The binder covers a mostly helical surface of its target, a RelE/ParE family toxin from Rhizobiaceae, where acidic side chains flank a patch of aromatic and aliphatic ones. The binder is a nanobody of 126 residues, numbered sequentially along the chain. Every structure and binding outcome here comes from computation rather than experiment.

Target: MSAVLFHPRADGDQDEIYRWTVANWGEGKAAAYITGLHAHLERLAQLPGLWRPLSRRLTVLIETDEPIYVSRYRMHYVFFRRLHEGRLGVLRLIDVRRDMPRKLRRELIQMARDPLQ

Starting binder: QVQLQESGGGLVQAGGSLRLSCAASERLSRRWIIGWFRQGPGKEREFAAAIILIGKTTYYADSVKGRFTISRDNDKNTVYLQMNSLKPDDTAVYYCAAGPLSPDYKYSNPSSYRYWGQGTQVTVSS

In silico complex, binder last:
């Protein structure tokens, strides 16, 4: 069974990353990027001690009992949460160069309650 | 180890339609490529269609473009090949294949695919 599961929005983010990379850099580069991203996530799932909470300034209670974590793979931030049995649940993948909208935190909190796949 | 099982083959008259199914023994991640290949009598195995699960990009051999449609049912671990406007030249054993996406993959190359089904016969009569 997979050590990494994805929220439907994160599945969409992966699709967009792949399509954009194909359009701009070709299928080989797109395959390499996605393959590397998944290798990063598998490694991250095996090393929970490396997980970094999303905001160091956030002291507000999160609607779930689990914090939301963030990691960086190349040009994307990965927002995720802990799942049962040491699995990792990806909520969003966002380009590091984008301005983070105020709504992102609220979306992540809500999404942390959604089923993952 | 992933096992693939094709179904839906059979005898059909020219102009008719068939839908082939490829069921996987376990859920395939979005990093997989699923392809359909076919081998006619006395011919080499040739590419027909492929879907890259991430991005849902589809590819077709020129000989089947506009007539064949590849799609996926996430809930059933199943990929379909809808074959319309069938011609006698479409007569072949159709094989489903699955392989991991890699930087060097080529969707039309059988060597990109790790797992293969046993095939299902499609016969198109005049």
């Amino acid at each position: 069974m997979s050590a990494v599961l994805f929220h439907p929005r994160a599945d969409g983010d992966q699709d967009e990353i792949y399509r954009w990379t194909v359009a701009n850099w070709g299928e080989g580069k797109a395959a390499a990027y996605i393959t590397g991203l998944h290798a990063h996530l598998e490694r991250l799932a095996q090393l929970p001690g490396l997980w970094r909470p999303l905001s160091r300034r956030l002291t507000v209670l999160i609607e779930t009992d689990e914090p939301i974590y963030v990691s960086r793979y190349r040009m994307h931030y990965v927002f995720f949460r802990r799942l049962h049995e040491g699995r990792l649940g990806v909520l969003r993948l966002i380009d590091v160069r984008r301005d983070m909208p105020r709504k992102l935190r609220r979306e992540l909190i809500q999404m942390a309650r959604d089923p993952l796949q | 180890q992933v096992q693939l099982q094709e179904s839906g083959g059979g005898l059909v008259q020219a102009g008719g339609s068939l839908r082939l199914s490829c069921a996987a023994s376990e859920r395939l991640s979005r990093r997989w490529i699923i392809g359909w290949f076919r081998q006619g009598p006395g011919k080499e195995r040739e590419f027909a269609a492929a879907i890259i699960l991430i991005g849902k990009t589809t590819y077709y051999a020129d000989s089947v473009k506009g007539r064949f449609t590849i799609s996926r049912d996430n809930d059933k671990n199943t990929v379909y090949l809808q074959m319309n406007s069938l011609k006698p030249d479409d007569t072949a054993v159709y094989y489903c294949a699955a392989g991991p996406l890699s930087p060097d993959y080529k969707y039309s190359n059988p060597s990109s695919y790790r797992y293969w089904g046993q095939g299902t016969q499609v016969t198109v009569s005049s």

In the binder's CDR1, R30 forms salt bridges with target D11 and D15, and R31 hydrogen-bonds to target H38. In CDR2, I52 and I54 rest on target Y18, the G55 backbone bonds to target D15 and R19, and Y59 bonds to target E27. In CDR3, L101 and P103 cover target A31 and A32, while Y105 bonds to target Y18 and E27. All mutations are in the binder, and each variant is made from and compared with the running best, initially this design.

With I54G and L101F, the binder is predicted to bind far more loosely. I54 had lain against target Q14, Y18 and I34, and L101 against target A31, but the variant cannot be placed reliably. Glycine removes a nonpolar side chain and phenylalanine adds bulk, so either a cavity or crowding could be responsible.

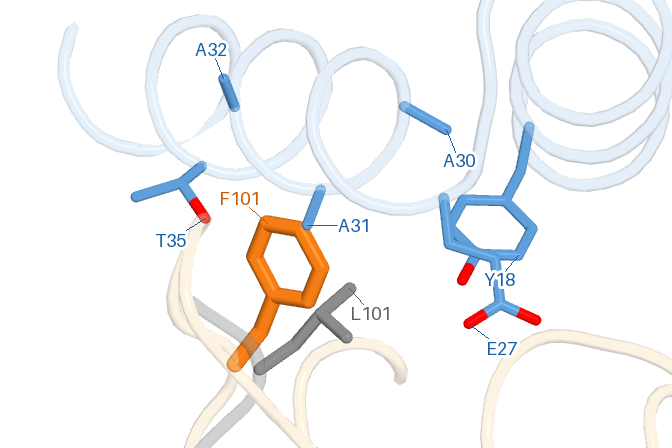
L101F overlaid on the earlier pose near target Y18, A31 and T35, with the old side chain gray, the new one orange and target residues blue. The close-ups each come from a single predicted structure, whose polar contacts are dashed; a bond that most other predictions lack is treated as absent in the text.

The next variant carries G55N, Y59H and P103V, and its predicted hold is much looser. No dependable pose emerges to show what becomes of the old contacts with target D15, R19, E27 and A32. Glycine permits backbone angles that other residues resist, which may matter where the backbone itself makes the hydrogen bonds.

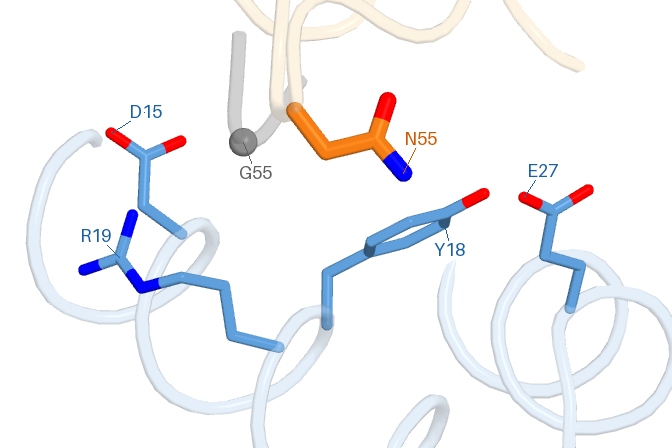
G55N beside target D15, Y18 and R19.

Given I54T and S102P, the binder will likely bind far worse. Its position on the target is again uncertain. S102 had only grazed target A31, whereas I54 sat against target Y18 and I34. Threonine would bring a hydroxyl to that nonpolar patch, although proline could also disturb CDR3.

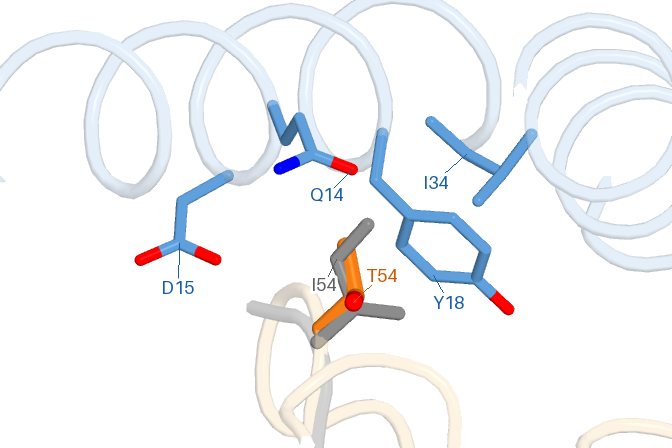
I54T among target Q14, D15, Y18 and I34.

Together, R31I, T57R and G99M are predicted to tighten binding. Binder I31 gives up arginine's hydrogen bond to target H38 but lies against both H38 and target I34. Where T57 merely brushed target Y18, R57 forms a salt bridge with target E27. M99 makes no lasting target contact, nor did the glycine. Binder L101 also reaches target T35, though I52 and Y105 lose their contacts with target Y18, and G55 its bond to target R19. The added packing and charge pairing plausibly outweigh these losses, and all three mutations pass into the running best.

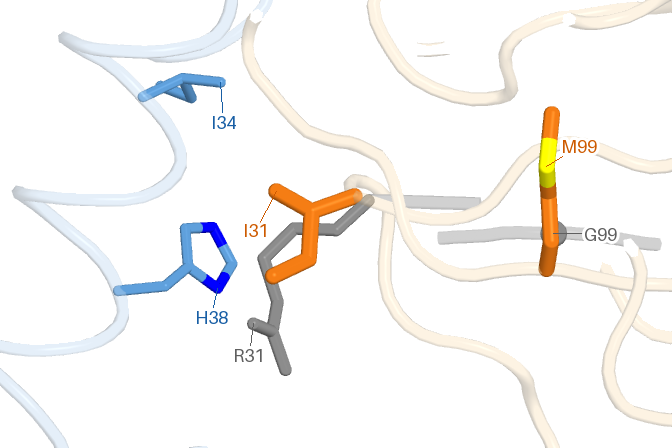
R31I and G99M, shown with target I34 and H38.

The mutations Y59L, L101F and S102R loosen the modelled hold greatly. Leucine has no hydroxyl to replace the bond from Y59 to target E27. F101 keeps target T35 but leaves A31, and R102 only skims those two residues. Binder I31 and I54 both lose target I34, so polar and nonpolar contacts suffer together.

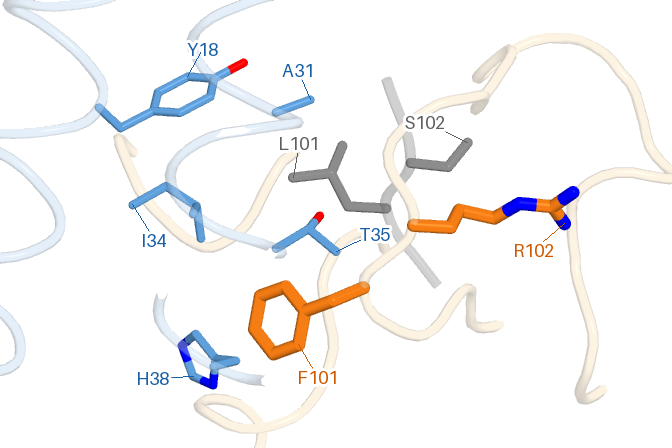
L101F and S102R near target A31, I34 and T35.

If the binder receives R30H, R57L and L101E, it is expected to bind much worse. H30 still touches target D11 but loses the salt bridges to D11 and D15. L57 settles on target Y18 instead of pairing with target E27, and binder Y105 also loses its bond to E27. E101 keeps leucine's packing and adds a hydrogen bond to target Y18, apparently too little compensation for stripping positive charge from a binder that faces several acids.

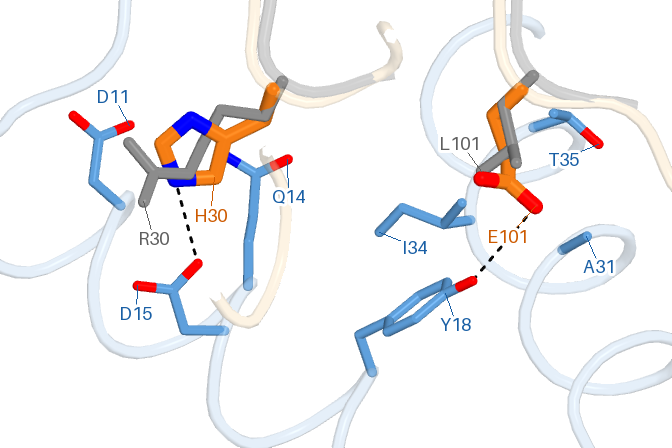
L101E and R30H with target D11, D15, Y18, A31 and T35.

With I54V, L101I and S102P, the binder is predicted to bind about as well as the running best. V54 still meets target Q14, Y18 and I34, and I101 still covers target A31 and T35, as suits exchanges among similar aliphatic residues. P102 drops serine's faint contact, and small gains and losses elsewhere seem to cancel. The tolerance of S102P here hints that threonine was the difficulty in the earlier I54T variant, though the backgrounds differ. The running best is unchanged.

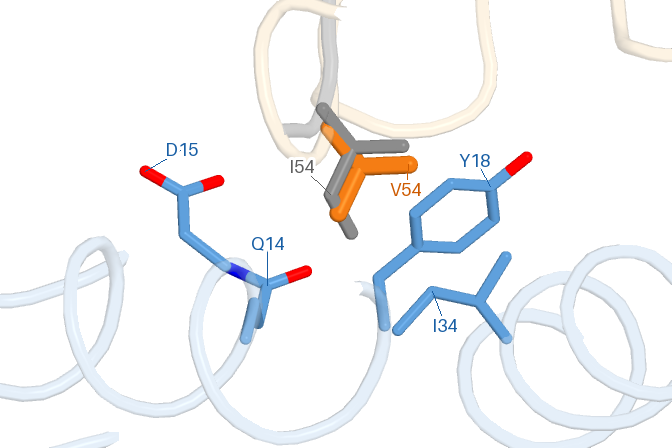
I54V against target Q14, Y18 and I34.

Combining I31V, Y59F and L101D gives a far looser predicted hold. The model finds no trustworthy placement, so only chemistry offers clues. Valine shortens the side chain that met target I34 and H38, phenylalanine lacks the hydroxyl that bonded to target E27, and aspartate puts charge where leucine covered target A31 and T35.

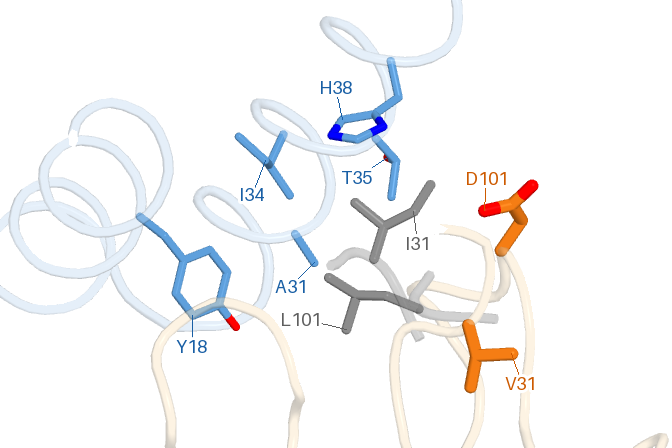
L101D and I31V superimposed on the earlier pose, near target A31, I34, T35 and H38.

Given R30Y, G55D and Y59H, the binder will probably bind much less well. Y30 hydrogen-bonds to target D11 and touches Q14, but a neutral ring cannot reproduce arginine's salt bridges. D55 lies against target Y18 and R19, its backbone now bonding to R19 rather than D15. H59 no longer holds target E27. New contacts appear elsewhere, yet they seem not to replace the grip on the target's acids.

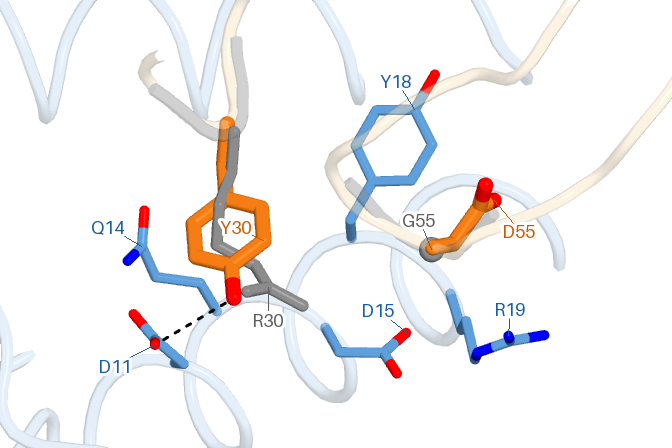
R30Y and G55D facing target D11, D15, Y18 and R19.

The set R27K, I31V and I54E is also predicted to bind far more loosely. Binder K27, like the arginine, scarcely reaches target Q117, and V31 retains target I34 and H38 while adding T35. E54 keeps only target Y18 from isoleucine's packing and brings its negative charge close to target D15, which loses its bond to binder G55. Repulsion is the likeliest explanation.

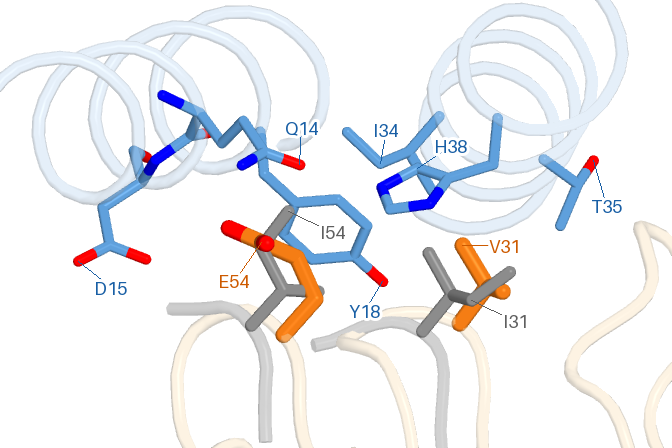
I54E and I31V with target D15, Y18, I34 and H38.

Introducing S29T, I54P and S102T makes the computed hold tighter. T29 lightly touches target H38, where serine had no steady contact, and T102 grazes target A31 as before. P54 rests on target Y18 alone, giving up Q14 and I34. Elsewhere, binder R27 gains a salt bridge to target D11, R30 meets target Q14 and I52 returns to target Y18, while I31 and P103 lose target I34 and A32, respectively. Proline may stiffen CDR2 in a useful shape, but its contribution cannot be separated from that of the threonines. This variant becomes the running best.

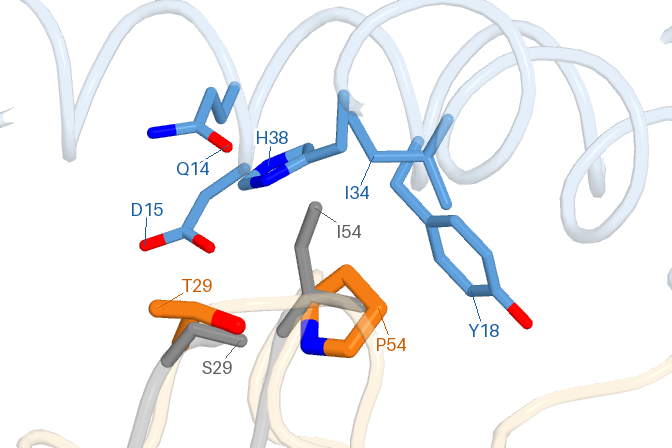
I54P and S29T near target Q14, Y18, I34 and H38.

With R30K, I31W and Y105H, the binder is expected to bind far worse. K30 preserves the salt bridges to target D11 and D15. W31 leaves target T35 and spreads across Q14, Y18, I34 and H38, while H105 all but loses target E27, which tyrosine had bonded to and lain against. The binder shifts, parting R27 from target D11 and Q117, and I52 from target Y18. Tryptophan's bulk may force this movement, so a broader contact need not be a better one.

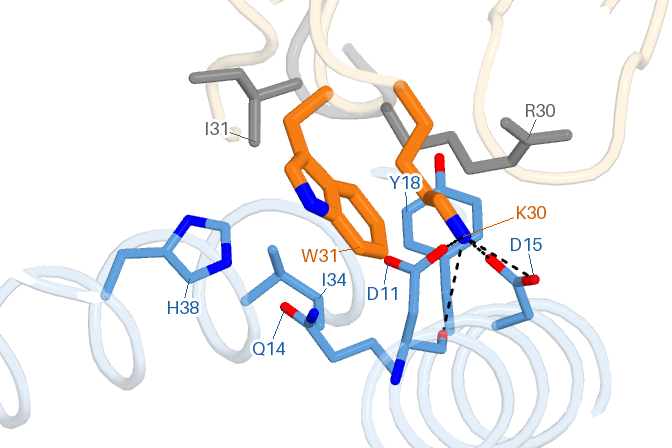
R30K and I31W near target D11, D15, Y18 and H38, with the old binder overlaid on the new pose.

A variant bearing I31L, G55L and L101A has much weaker predicted binding. It yields no reliable complex. Leucine changes the branching at binder position 31, which met target T35 and H38, and adds bulk at 55, whose backbone bonded to target D15 and R19. Alanine is probably too short to span target Y18, A31 and T35 as L101 did.

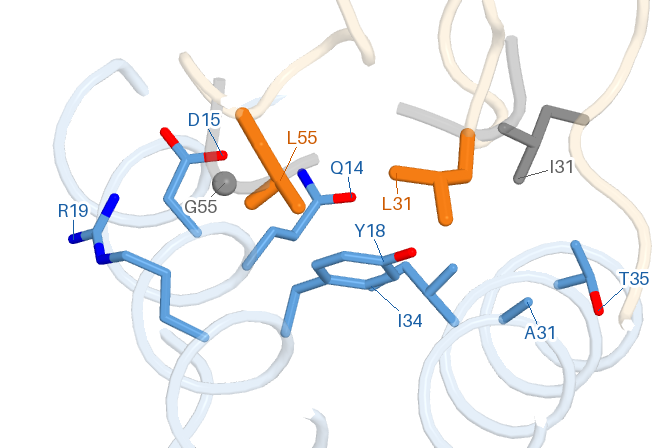
G55L and I31L laid over the earlier pose, with target D15, R19, I34 and T35.

Given R27D, I52L and P103T, the binder will likely hold the target far less well. Its placement is too uncertain for new contacts to be read. Aspartate reverses a charge that paired with target D11, inviting repulsion. The other mutations reshape the side chain on target Y18 and remove the proline ring from target G28, and either may add to the loss.

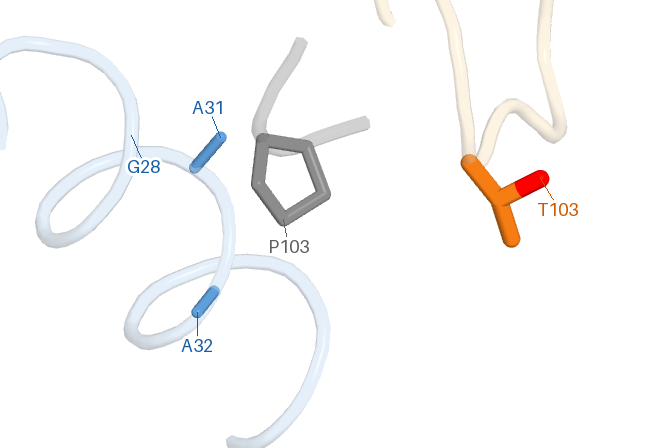
P103T set on the earlier pose, beside target G28, A31 and A32.

With I34V and Y105F, the binder is predicted to bind more tightly. Binder residue 34 has no steady target contact before or after, so any effect is presumably indirect. F105 loses the hydrogen bond to target E27 but still lies against it, suggesting that the ring matters more here than the hydroxyl. Binder I31 regains target I34, and R57 comes to rest on target Y18 and V22, while L101 leaves Y18. Both mutations are carried forward.

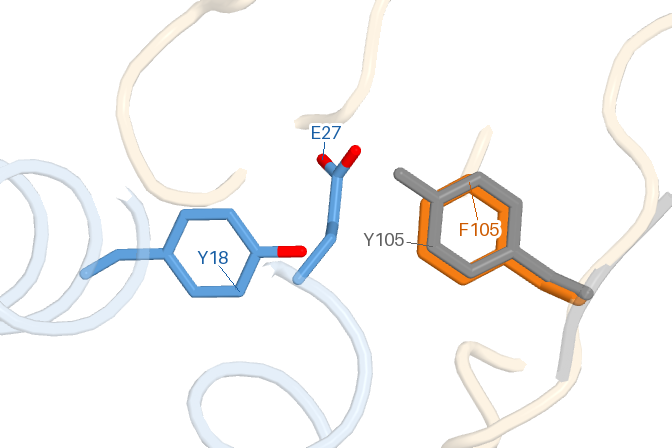
Y105F beside target Y18 and E27.

This variant is the best overall, with a confidently modelled interface and far better predicted binding than the start. It carries S29T, R31I, I34V, I54P, T57R, G99M, S102T and Y105F.

Final binder: QVQLQESGGGLVQAGGSLRLSCAASERLTRIWIVGWFRQGPGKEREFAAAIILPGKRTYYADSVKGRFTISRDNDKNTVYLQMNSLKPDDTAVYYCAAMPLTPDFKYSNPSSYRYWGQGTQVTVSS

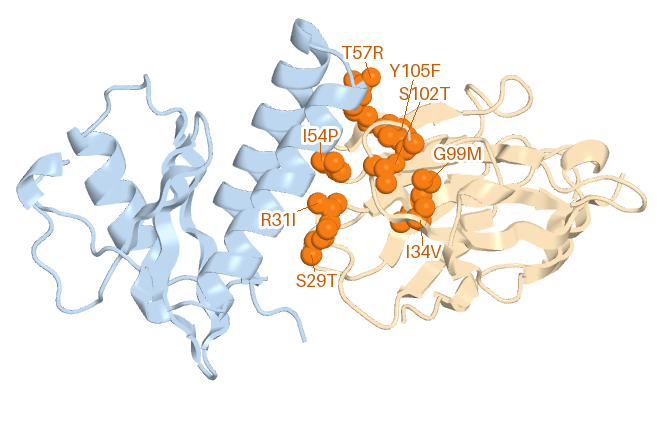
The whole final complex, with the target pale blue, the binder pale orange and side chains that differ from the start as orange spheres.

The predictions favor a binder that meets the target's acids with positive charge: arginines at binder positions 27 and 30 for target D11 and D15, and at 57 for target E27. That glutamate also takes a hydrogen bond from binder Y59 and packing from a six-membered aromatic ring at 105. Between the acids, the favored side chains are nonpolar and moderate in size: isoleucine at 31 for target I34, T35 and H38; isoleucine at 52 and proline, isoleucine or valine at 54 for target Y18; leucine or isoleucine at 101 for target A31 and T35; and proline at 103 for target G28 and A32. Glycine at 55 offers its backbone to target D15 and R19.

The predictions disfavor acidic residues at binder positions 27, 54, 55 and 101, neutral residues at 30, larger rings at 31 and 101, and any replacement tried for G55, Y59 or P103. Because every variant combines mutations, these preferences are inferred from groups of changes rather than established one position at a time.